Mutating an antibody Fv against a cyanobacterial protein tyrosine phosphatase

The starting design was an antibody Fv, a pair of heavy-chain and light-chain variable domains, modelled with its third heavy-chain loop (CDR-H3) lying against a protein tyrosine phosphatase from Cyanophyceae. Every structure and binding outcome here was computed, not measured in an experiment.

Target sequence: MKRVMFVCKQNSARSQMAEGFTRALGGRSIEVTSSGLQSSFVQPLAIAVMAEVGIDISGQTSKPLSDFQPENFDIVISLCGCGVNLPESWLLRDIFEDWQLDDPAGQPIETFRRVRDEIKARVSALVSTHAPGDEEKSPPGSGPVQTAIV

Starting design: VH: EVQLVESGGGLVQPGGSLRLSCAASGFFLEVLEMNWVRQAPGKGLEWVGEIDIPKNGYTTHYAESVKGRFTISRDDSKNSLYLQMNSLKTEDTAVYYCARAKDVTVGGEEYMIRLVPWGQGTTVTVSS VL: DIVMTQTPLSLSVTPGQPASISCKSSQSLLHSNGHTYLNWVLQKPGQSPQRLIYEVSKRDSGVPDRFSGSGSGTDFTLKISRVEAEDVGVYYCMQSLEYPTFGQGTKLEIK

Computed backbone of the complex, before any changes:
């Protein structure tokens, strides 16, 4: 079982959507959570656009990264290009990636949909790489997204 | 959880050879630069050399004091690092540590993490 | 090689009192990526070295907040606000801009 942490600035949109997709697609092979450099609230538009694709994230919470211990995670994904602000202990996990996705906060719903779809593609690739034997849900109809390897 | 354990130290005469091992657990060695550092009795720390990751061709670099006599190698299938020491001198007497390094991409730029954690050390004594 | 120079080389401190260690590098440790590669390493008696502080001022996990680092360019300082018995050992500054080099070490003792 792989343990995944998604981090963004406020844990309000990108990391919440990534958590939602990963929980839906990863099955029992992946344990997932999310956090932010600061805590905030889950964006209503993030909830709305995730509901459009059949995933309910309304029960998820915004949490600060400082509530978690890095040694409890195998894979760490920064969604915001804010890896420069992470303690090195988070960068030292087996896999660290920095996805640098656009921040949809304060933008129209169309921006949330675009960022949601980018996250879905990246999460689908992540799950396929790290949980190939757990097929509780089918990937979306788009082809796999290339993941940078460090 | 992450551990490095050195072994293979002992007593050897000047001009002799010795091979040290460093066994890694709790991480994948193949994505890490690995280093040897030594400490002579009652002295400070001295970097000995490094070996890069397979992606970069296992390139090695050495301190001038050991260049040509010491060879670093790794066997990623055994999660192990090695230091072959030839033509040993009394000034090579030290505790030898292995230590982890890692390069990561952060915000589109490379960031360098060096020498965390350290192993427990293994003692090499070069004496006639 | 980048030469690292520490002062003092020995320090005897009454428990509860502050301690300060200076480190100077022969060249700037600022990389073009904007990071400064200055580290502090502690070796407690009978133990292997362990890193305390990286990137000048960032504490490693589990390091008490009484330890603080500061400085820039070529001049750096490690401070312990209130020394405790467990803080005894040898403190090294280390640059990791290039192949690592270490200061001579500062031995901290309790008086």
């Amino acid at each position: 079982m792989k343990r995944v942490m998604f981090v963004c600035k406020q844990n309000s949109a990108r990391s919440q959507m990534a958590e939602g997709f990963t929980r839906a697609l990863g099955g029992r092979s992946i344990e997932v959570t999310s956090s932010g450099l600061q805590s905030s609230f889950v964006q209503p538009l993030a909830i709305a656009v995730m509901a459009e694709v059949g995933i309910d994230i309304s029960g998820q919470t915004s949490k600060p990264l400082s509530d978690f211990q890095p040694e409890n995670f195998d894979i760490v994904i920064s969604l915001c290009g804010c890896g420069v602000n992470l303690p090195e202990s988070w960068l030292l996990r087996d896999i660290f990636e920095d996805w640098q996705l656009d921040d949809p906060a304060g933008q129209p719903i169309e921006t949330f949909r675009r960022v949601r779809d980018e996250i879905k593609a990246r999460v689908s690739a992540l799950v396929s790489t790290h949980a190939p034997g757990d097929e509780e849900k089918s990937p979306p109809g788009s082809g796999p997204v290339q993941t940078a390897i460090v | 959880e992450v551990q490095l354990v050195e072994s293979g130290g002992g007593l050897v005469q000047p001009g002799g050879s010795l091979r040290l091992s460093c066994a890694a657990s709790g991480f994948f060695l193949e994505v890490l630069e690995m280093n040897w550092v030594r400490q002579a009795p009652g002295k400070g720390l001295e970097w000995v050399g490094e070996i890069d990751i397979p992606k970069n061709g296992y390139t090695t670099h050495y301190a001038e004091s050991v260049k040509g006599r010491f060879t670093i190698s790794r066997d990623d299938s055994k999660n192990s690092l090695y230091l072959q020491m030839n033509s040993l001198k009394t000034e090579d007497t030290a505790v030898y540590y292995c230590a982890r390094a890692k390069d990561v991409t952060v915000g589109g730029e490379e960031y360098m993490i060096r020498l965390v954690p350290w192993g427990q050390g293994t003692t090499v004594t070069v004496s006639s | 090689d980048i030469v690292m120079t520490q002062t003092p080389l020995s320090l005897s401190v009454t428990p509860g009192q502050p301690a300060s260690i200076s480190c100077k590098s022969s060249q700037s440790l600022l990389h073009s990526n904007g990071h400064t590669y200055l580290n502090w390493v502690l070796q407690k008696p009978g133990q292997s070295p362990q890193r305390l502080i990286y990137e000048v001022s960032k504490r490693d996990s589990g390091v008490p907040d009484r330890f603080s680092g500061s400085g820039s360019g070529t001049d750096f300082t490690l401070k312990i606000s209130r020394v405790e018995a467990e803080d005894v050992g040898v403190y090294y500054c280390m640059q990791s801009l290039e192949y690592p080099t270490f200061g001579q070490g500062t031995k901290l003792e309790i008086k």

Residues are numbered sequentially along each chain, not by an antibody numbering scheme. Those labelled heavy-chain or light-chain belong to the binder.

CDR-H3 covered a largely nonpolar patch, with heavy-chain V104, V106, Y111 and I113 gathered around target L91, and heavy-chain R100 and K102 resting against target L92. Heavy-chain K102 also hydrogen-bonded to the backbone of target L91 and R93, while the backbone of heavy-chain G107 bonded to target D98. From CDR-H1, heavy-chain F28 leaned on target D94. Light-chain R51 formed a salt bridge with target E88, and light-chain Y54 lay against that glutamate and bonded to its backbone. Each round below was made from, and compared with, the working design, meaning the best one up to that point.

1. The first round made heavy-chain Y111->K/V116->Y. The tyrosine had hydrogen-bonded to target E88 and lain against both E88 and L91, whereas the valine had only grazed target L92. Predicted binding was far weaker, and the pair was dropped. The variant could not be placed reliably on the target, so its contacts were unknown. Losing an aromatic ring over a leucine could have been costly, as could crowding from the new tyrosine, but the two effects were not separated.

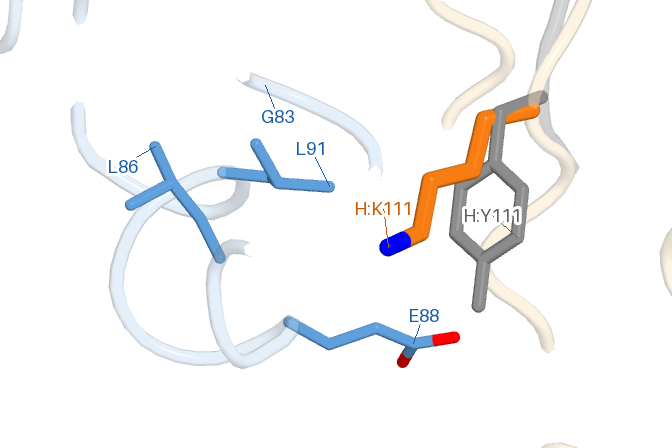
Heavy-chain Y111->K is overlaid on the earlier pose near target G83, L86, E88 and L91, with the old side chain gray, the new one orange and target residues blue. The close-ups each come from a single predicted structure, whose polar contacts are dashed; the text counts only contacts that most of the models share.

2. Heavy-chain V106->T changed a residue that nestled against target G83, V84 and L91. This mutation was expected to hurt badly, and the valine stayed. No dependable model of the complex emerged. Threonine has nearly the shape of valine but carries a hydroxyl in place of a methyl group, so the likely problem was putting a polar group into a nonpolar contact.

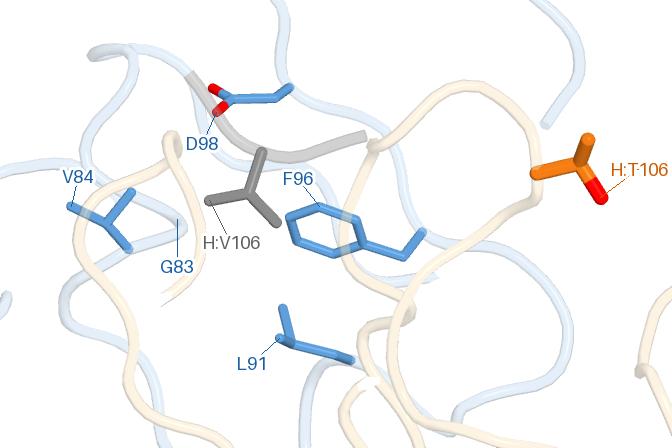
Heavy-chain V106->T is laid onto the earlier pose among target G83, V84, L91, F96 and D98.

3. Next came heavy-chain F28->D/V31->Y in CDR-H1. The phenylalanine had rested on target D94, and the valine had made no lasting contact. Predicted binding became stronger, and both mutations entered the working design. Heavy-chain Y31 now lay against target D94 and I95, while heavy-chain D28 stayed against D94 and hydrogen-bonded to it through its own backbone. The added aromatic surface and hydrogen bond may have outweighed the repulsion between the two aspartates, although this round could not apportion the credit.

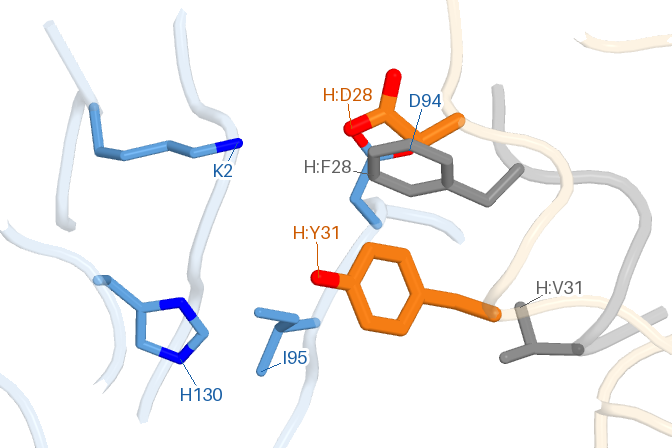
Heavy-chain F28->D/V31->Y is shown with target K2, D94, I95 and H130.

4. Heavy-chain V106->Q put a longer side chain where valine met target G83, V84 and L91. The result was much weaker predicted binding, so it was not kept. The variant had no trustworthy placement from which to read contacts. Together with threonine, glutamine suggested that this spot tolerated polar groups poorly, whether or not they came in valine's shape.

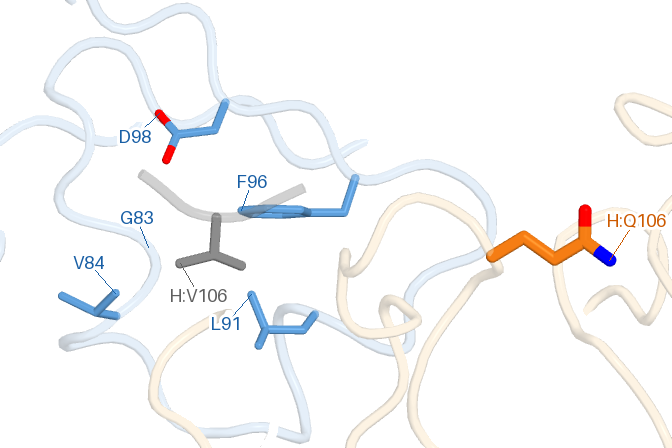
Heavy-chain V106->Q is superimposed on the earlier pose beside target G83, V84, L91, F96 and D98.

5. Heavy-chain R100->W replaced an arginine that only brushed target L92 in the working design. Tryptophan was expected to hurt greatly and was set aside. The position of the binder became uncertain, and so slight an original contact did not explain the loss. One possibility was that a bulky ring near the base of CDR-H3 disturbed the shape of the loop.

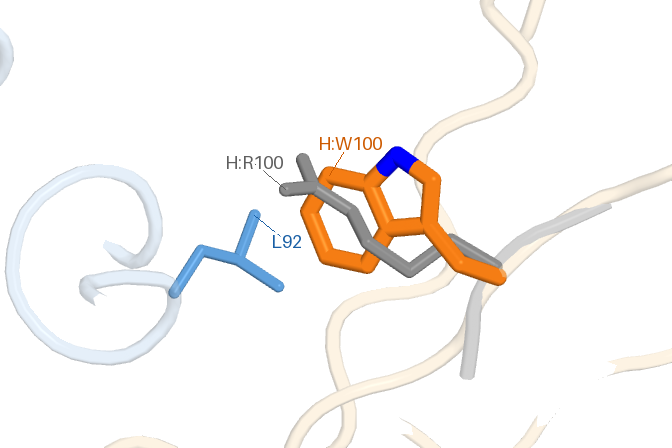
Heavy-chain R100->W is overlaid on the earlier pose next to target L92.

6. This round combined heavy-chain F27->N with light-chain D60->N. The phenylalanine had scarcely reached target D94, and the aspartate had held its negative charge close to target E88. The pair was expected to help and was carried forward. Heavy-chain N27 hydrogen-bonded to target D94, and light-chain N60 just skimmed E88, now without a repelling charge. Either change could have accounted for the gain. It came despite the loss of hydrogen bonds from heavy-chain K102 to the target L91 backbone and from heavy-chain Y111 to target E88.

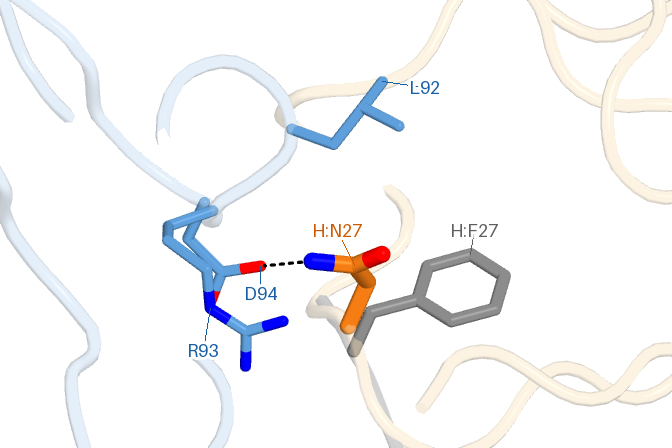
Heavy-chain F27->N appears with target L92, R93 and D94, the old binder laid onto the new pose.

7. Heavy-chain P54->L altered a CDR-H2 residue with no persistent contact with the target. Predicted binding was essentially unchanged, and the working design kept its proline. Leucine did not engage the target either, which probably explained why exchanging such different residues mattered so little.

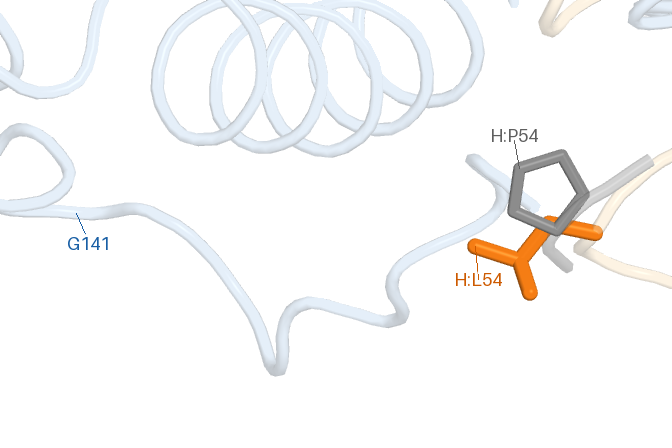
Heavy-chain P54->L is shown with target G141.

8. In heavy-chain E30->R/I113->L, the glutamate had no regular target partner, while the isoleucine sat against target E88 and L92. Predicted binding was far weaker, and neither mutation was retained. The binder shifted, leaving heavy-chain L113 against target L91 instead, and heavy-chain V106 lost its own contact with L91. Heavy-chain R30 found no steady partner. Leucine branches farther from the backbone than isoleucine, which may have spoiled the fit, but an effect of the accompanying charge reversal could not be excluded.

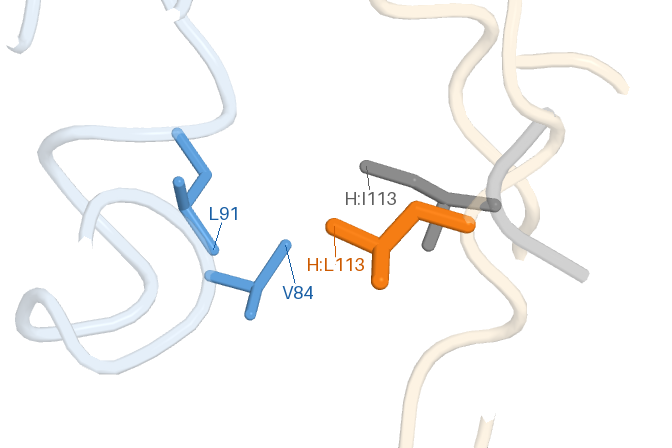
Heavy-chain I113->L appears with target V84 and L91, the old binder laid onto the new pose.

9. Heavy-chain Y31->Q/K55->N exchanged the tyrosine lying on target D94 and I95, along with a lysine that had no stable contact. These mutations were expected to hurt, so the working design stood. Neither new residue held on to the target. Heavy-chain D28 lost its backbone hydrogen bond to target D94, and its charge no longer lay near that aspartate, while heavy-chain Y111 regained its bond to target E88. A reasonable inference was that the ring at heavy-chain position 31 both supplied contact and helped seat its loop.

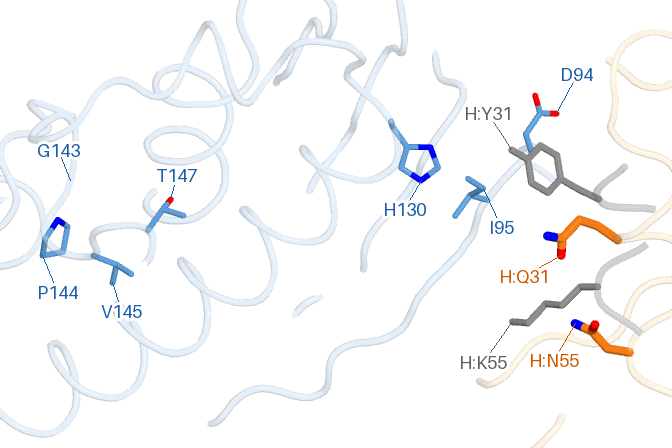
Heavy-chain Y31->Q/K55->N is drawn with target residues including D94, I95, H130 and P144.

10. Heavy-chain K55->T/I113->T changed the same unengaged lysine and the isoleucine that touched target E88 and L92. Much weaker predicted binding ruled the pair out. Heavy-chain T55 made no steady contact, but T113 still met target L92 and formed a hydrogen bond to E88, as did heavy-chain Y111. New hydrogen bonds often buy little, because polar groups must give up their bonds to water to make them. Here they probably failed to repay the loss of isoleucine's nonpolar bulk, though that mutation was not tested alone.

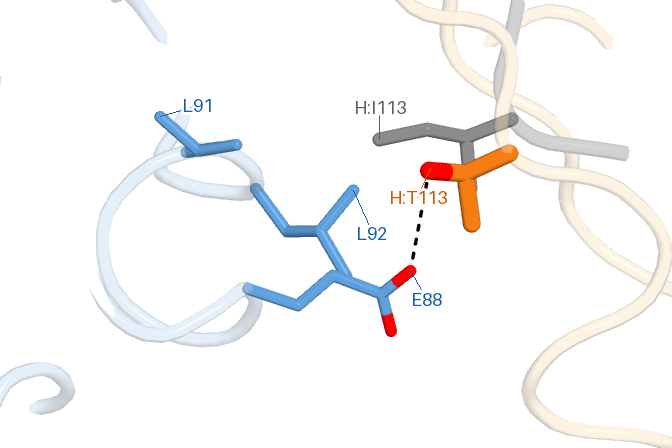
Heavy-chain I113->T is shown beside target E88, L91 and L92.

11. Heavy-chain E30->D/Y31->T shortened a glutamate without a settled contact and replaced the tyrosine covering target D94 and I95. Predicted binding weakened, and the variant was left behind. Heavy-chain D30 remained unengaged, and T31 only grazed target D94. The binder moved, losing the backbone bond from heavy-chain D28 to target D94 and the contact between heavy-chain V106 and target L91. Heavy-chain Y111 and I113 gained contacts with target E88 and L91, respectively, but these apparently did not compensate. As in round 9, removing the ring seemed to loosen CDR-H1.

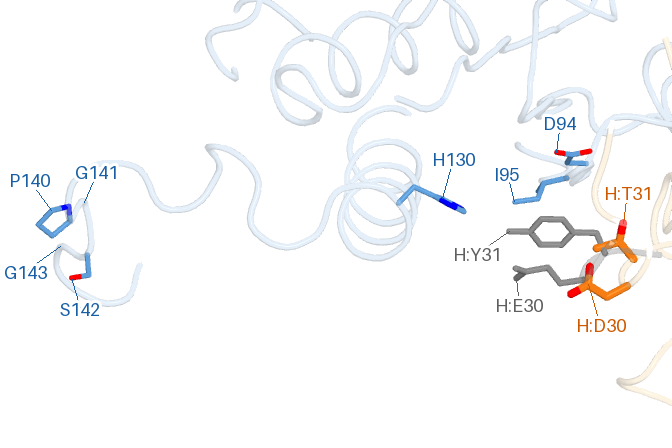
Heavy-chain E30->D/Y31->T is drawn with target D94, I95, H130 and P140 through G143.

12. Light-chain Y54->R/N60->V changed two neighbours of target E88, the tyrosine resting against it and the asparagine barely reaching it. The pair was expected to make little difference and was not adopted. Light-chain R54 kept the contact and added a salt bridge to target E88, light-chain V60 had no lasting contact, and heavy-chain I113 picked up target L91. Since light-chain R51 already paired with that glutamate, another positive charge may have had little to add. The two mutations might also have offset each other.

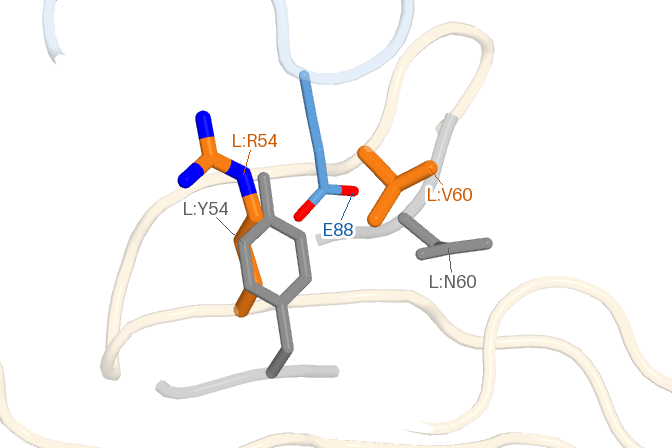
Light-chain Y54->R/N60->V is shown with target E88.

13. Heavy-chain N27->G/Y31->A trimmed an asparagine that hydrogen-bonded to target D94 and the tyrosine that lay across D94 and I95. The trimming was expected to hurt, and both larger residues were retained. Glycine made only glancing contact with target D94, and alanine made none that persisted. The backbone of heavy-chain D28 lost its bond to target D94, and heavy-chain K102 lost a bond it had by then acquired to the D94 backbone, although heavy-chain Y111 bonded to target E88 again. This suggested that the contacts around target D94 supported one another.

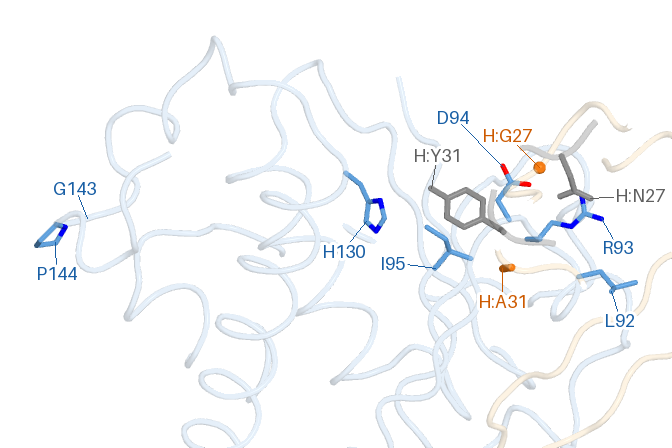
Heavy-chain N27->G/Y31->A appears with target residues including L92, R93, D94 and I95.

14. Heavy-chain K102->D reversed the charge of a lysine that ran along target L92 and hydrogen-bonded to the backbone of R93 and D94. Predicted binding was far weaker, so lysine remained. No reliable bound arrangement was found. Lysine offers a long hydrocarbon stem and an amino group that can donate hydrogen bonds to backbone carbonyls. Aspartate offers neither, and it would probably also have been repelled by target D94.

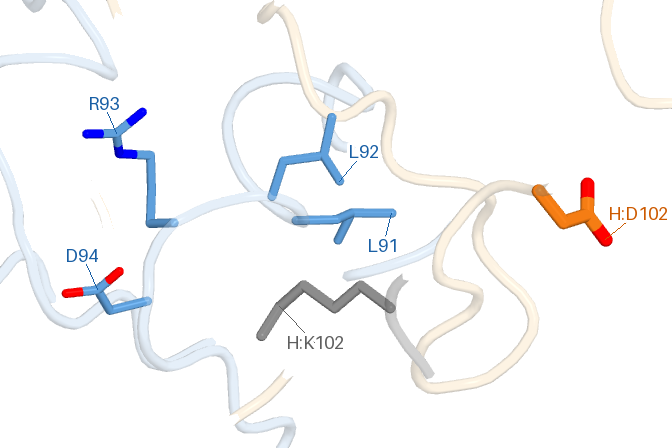
Heavy-chain K102->D is laid onto the earlier pose beside target L91, L92, R93 and D94.

15. Heavy-chain P54->N/R100->F replaced the noncontacting proline and the arginine, which at this stage rested on target L92. With weaker predicted binding, the pair went no further. Neither new side chain touched the target consistently. Heavy-chain N27 and K102 gained bonds to the backbone of target L92 and L91, respectively, and heavy-chain I113 reached L91, so the contacts gave no clear explanation. Rounds 5 and 7 made the aromatic replacement of arginine the likelier cause, perhaps through an effect on loop shape.

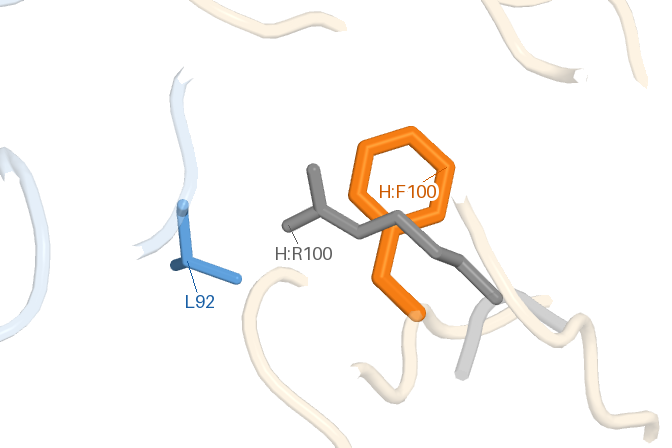
Heavy-chain R100->F is shown next to target L92.

16. Heavy-chain L32->F enlarged a CDR-H1 residue that had made no sustained contact with the target. Predicted binding was stronger, and the mutation joined the working design. The phenylalanine settled against target L92 and D94, while heavy-chain N27 lost its hydrogen bond to D94 and heavy-chain R100 lost its contact with L92. As the only mutation, it could be credited with the gain, probably because its broad ring covered surface that leucine had not reached.

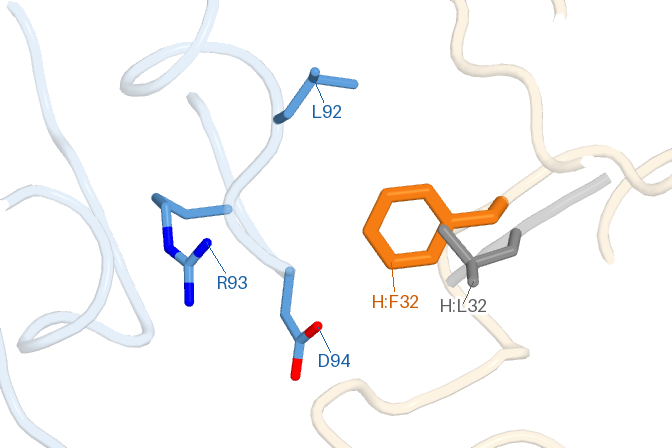
Heavy-chain L32->F is drawn with target L92, R93 and D94.

17. Heavy-chain F32->Y/E109->Q added a hydroxyl to the ring lying on target L92 and D94 and neutralized a glutamate with no steady target partner. Predicted binding stayed about level, leaving the working design as it was. Heavy-chain Y32 hydrogen-bonded to the target D94 side chain and to the backbone of R93 and D94. It still lay against D94 but no longer against target L92, which heavy-chain R100 touched again. Heavy-chain Q109 remained unengaged. The polar contacts gained may have roughly balanced the nonpolar contact given up.

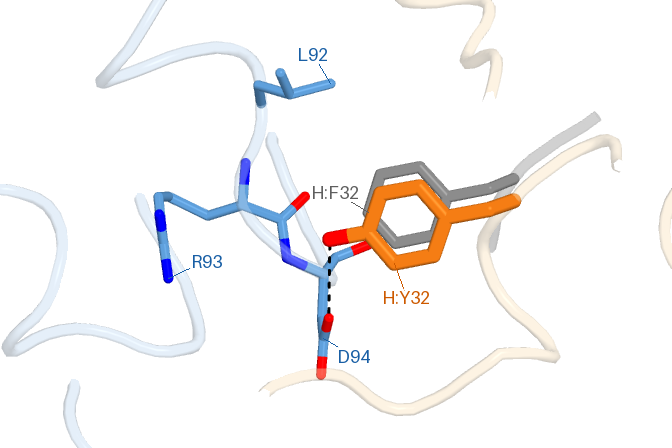
Heavy-chain F32->Y is drawn with target L92, R93 and D94.

The best design overall came from round 16. It carried heavy-chain F27->N/F28->D/V31->Y/L32->F and light-chain D60->N, and its predicted binding was far stronger than that of the starting design. Its interface was modelled with confidence and included a salt bridge from heavy-chain D28 to target K2, which may have eased the cost of sitting near target D94.

Final design: VH: EVQLVESGGGLVQPGGSLRLSCAASGNDLEYFEMNWVRQAPGKGLEWVGEIDIPKNGYTTHYAESVKGRFTISRDDSKNSLYLQMNSLKTEDTAVYYCARAKDVTVGGEEYMIRLVPWGQGTTVTVSS VL: DIVMTQTPLSLSVTPGQPASISCKSSQSLLHSNGHTYLNWVLQKPGQSPQRLIYEVSKRNSGVPDRFSGSGSGTDFTLKISRVEAEDVGVYYCMQSLEYPTFGQGTKLEIK

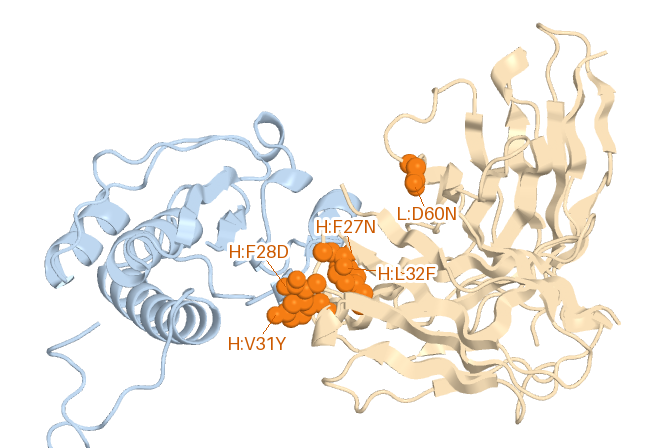
The whole final complex is shown with the target pale blue, the binder pale orange and the side chains that differ from the start as orange spheres.

Against this target, the predictions favored a close nonpolar fit over target V84, L91, L92 and F96, supplied by heavy-chain V104, V106, Y111 and I113. The evidence was clearest for a nonpolar residue such as valine at heavy-chain position 106, while support for tyrosine at 111 and isoleucine at 113 came from paired mutations. The predictions also favored a long, positive hydrogen-bond donor at heavy-chain position 102, reaching the backbone of target R93 and D94. Beside it, aromatic rings at heavy-chain positions 31 and 32 suited target L92, D94 and I95, with phenylalanine and tyrosine appearing comparable at 32. Target E88 kept a positive partner in light-chain R51, and a neutral light-chain position 60 accompanied a gain.

The changes to avoid, as predicted, were polar residues at heavy-chain position 106, an acid at 102, aromatic rings at 100 and, less certainly, loss of the ring at 31 or reshaping of the side chain at 113. Extra hydrogen bonds or salt bridges to target E88 did not ensure stronger predicted binding. The predictions instead favored preserving the fit of CDR-H3 and extending aromatic contact alongside it.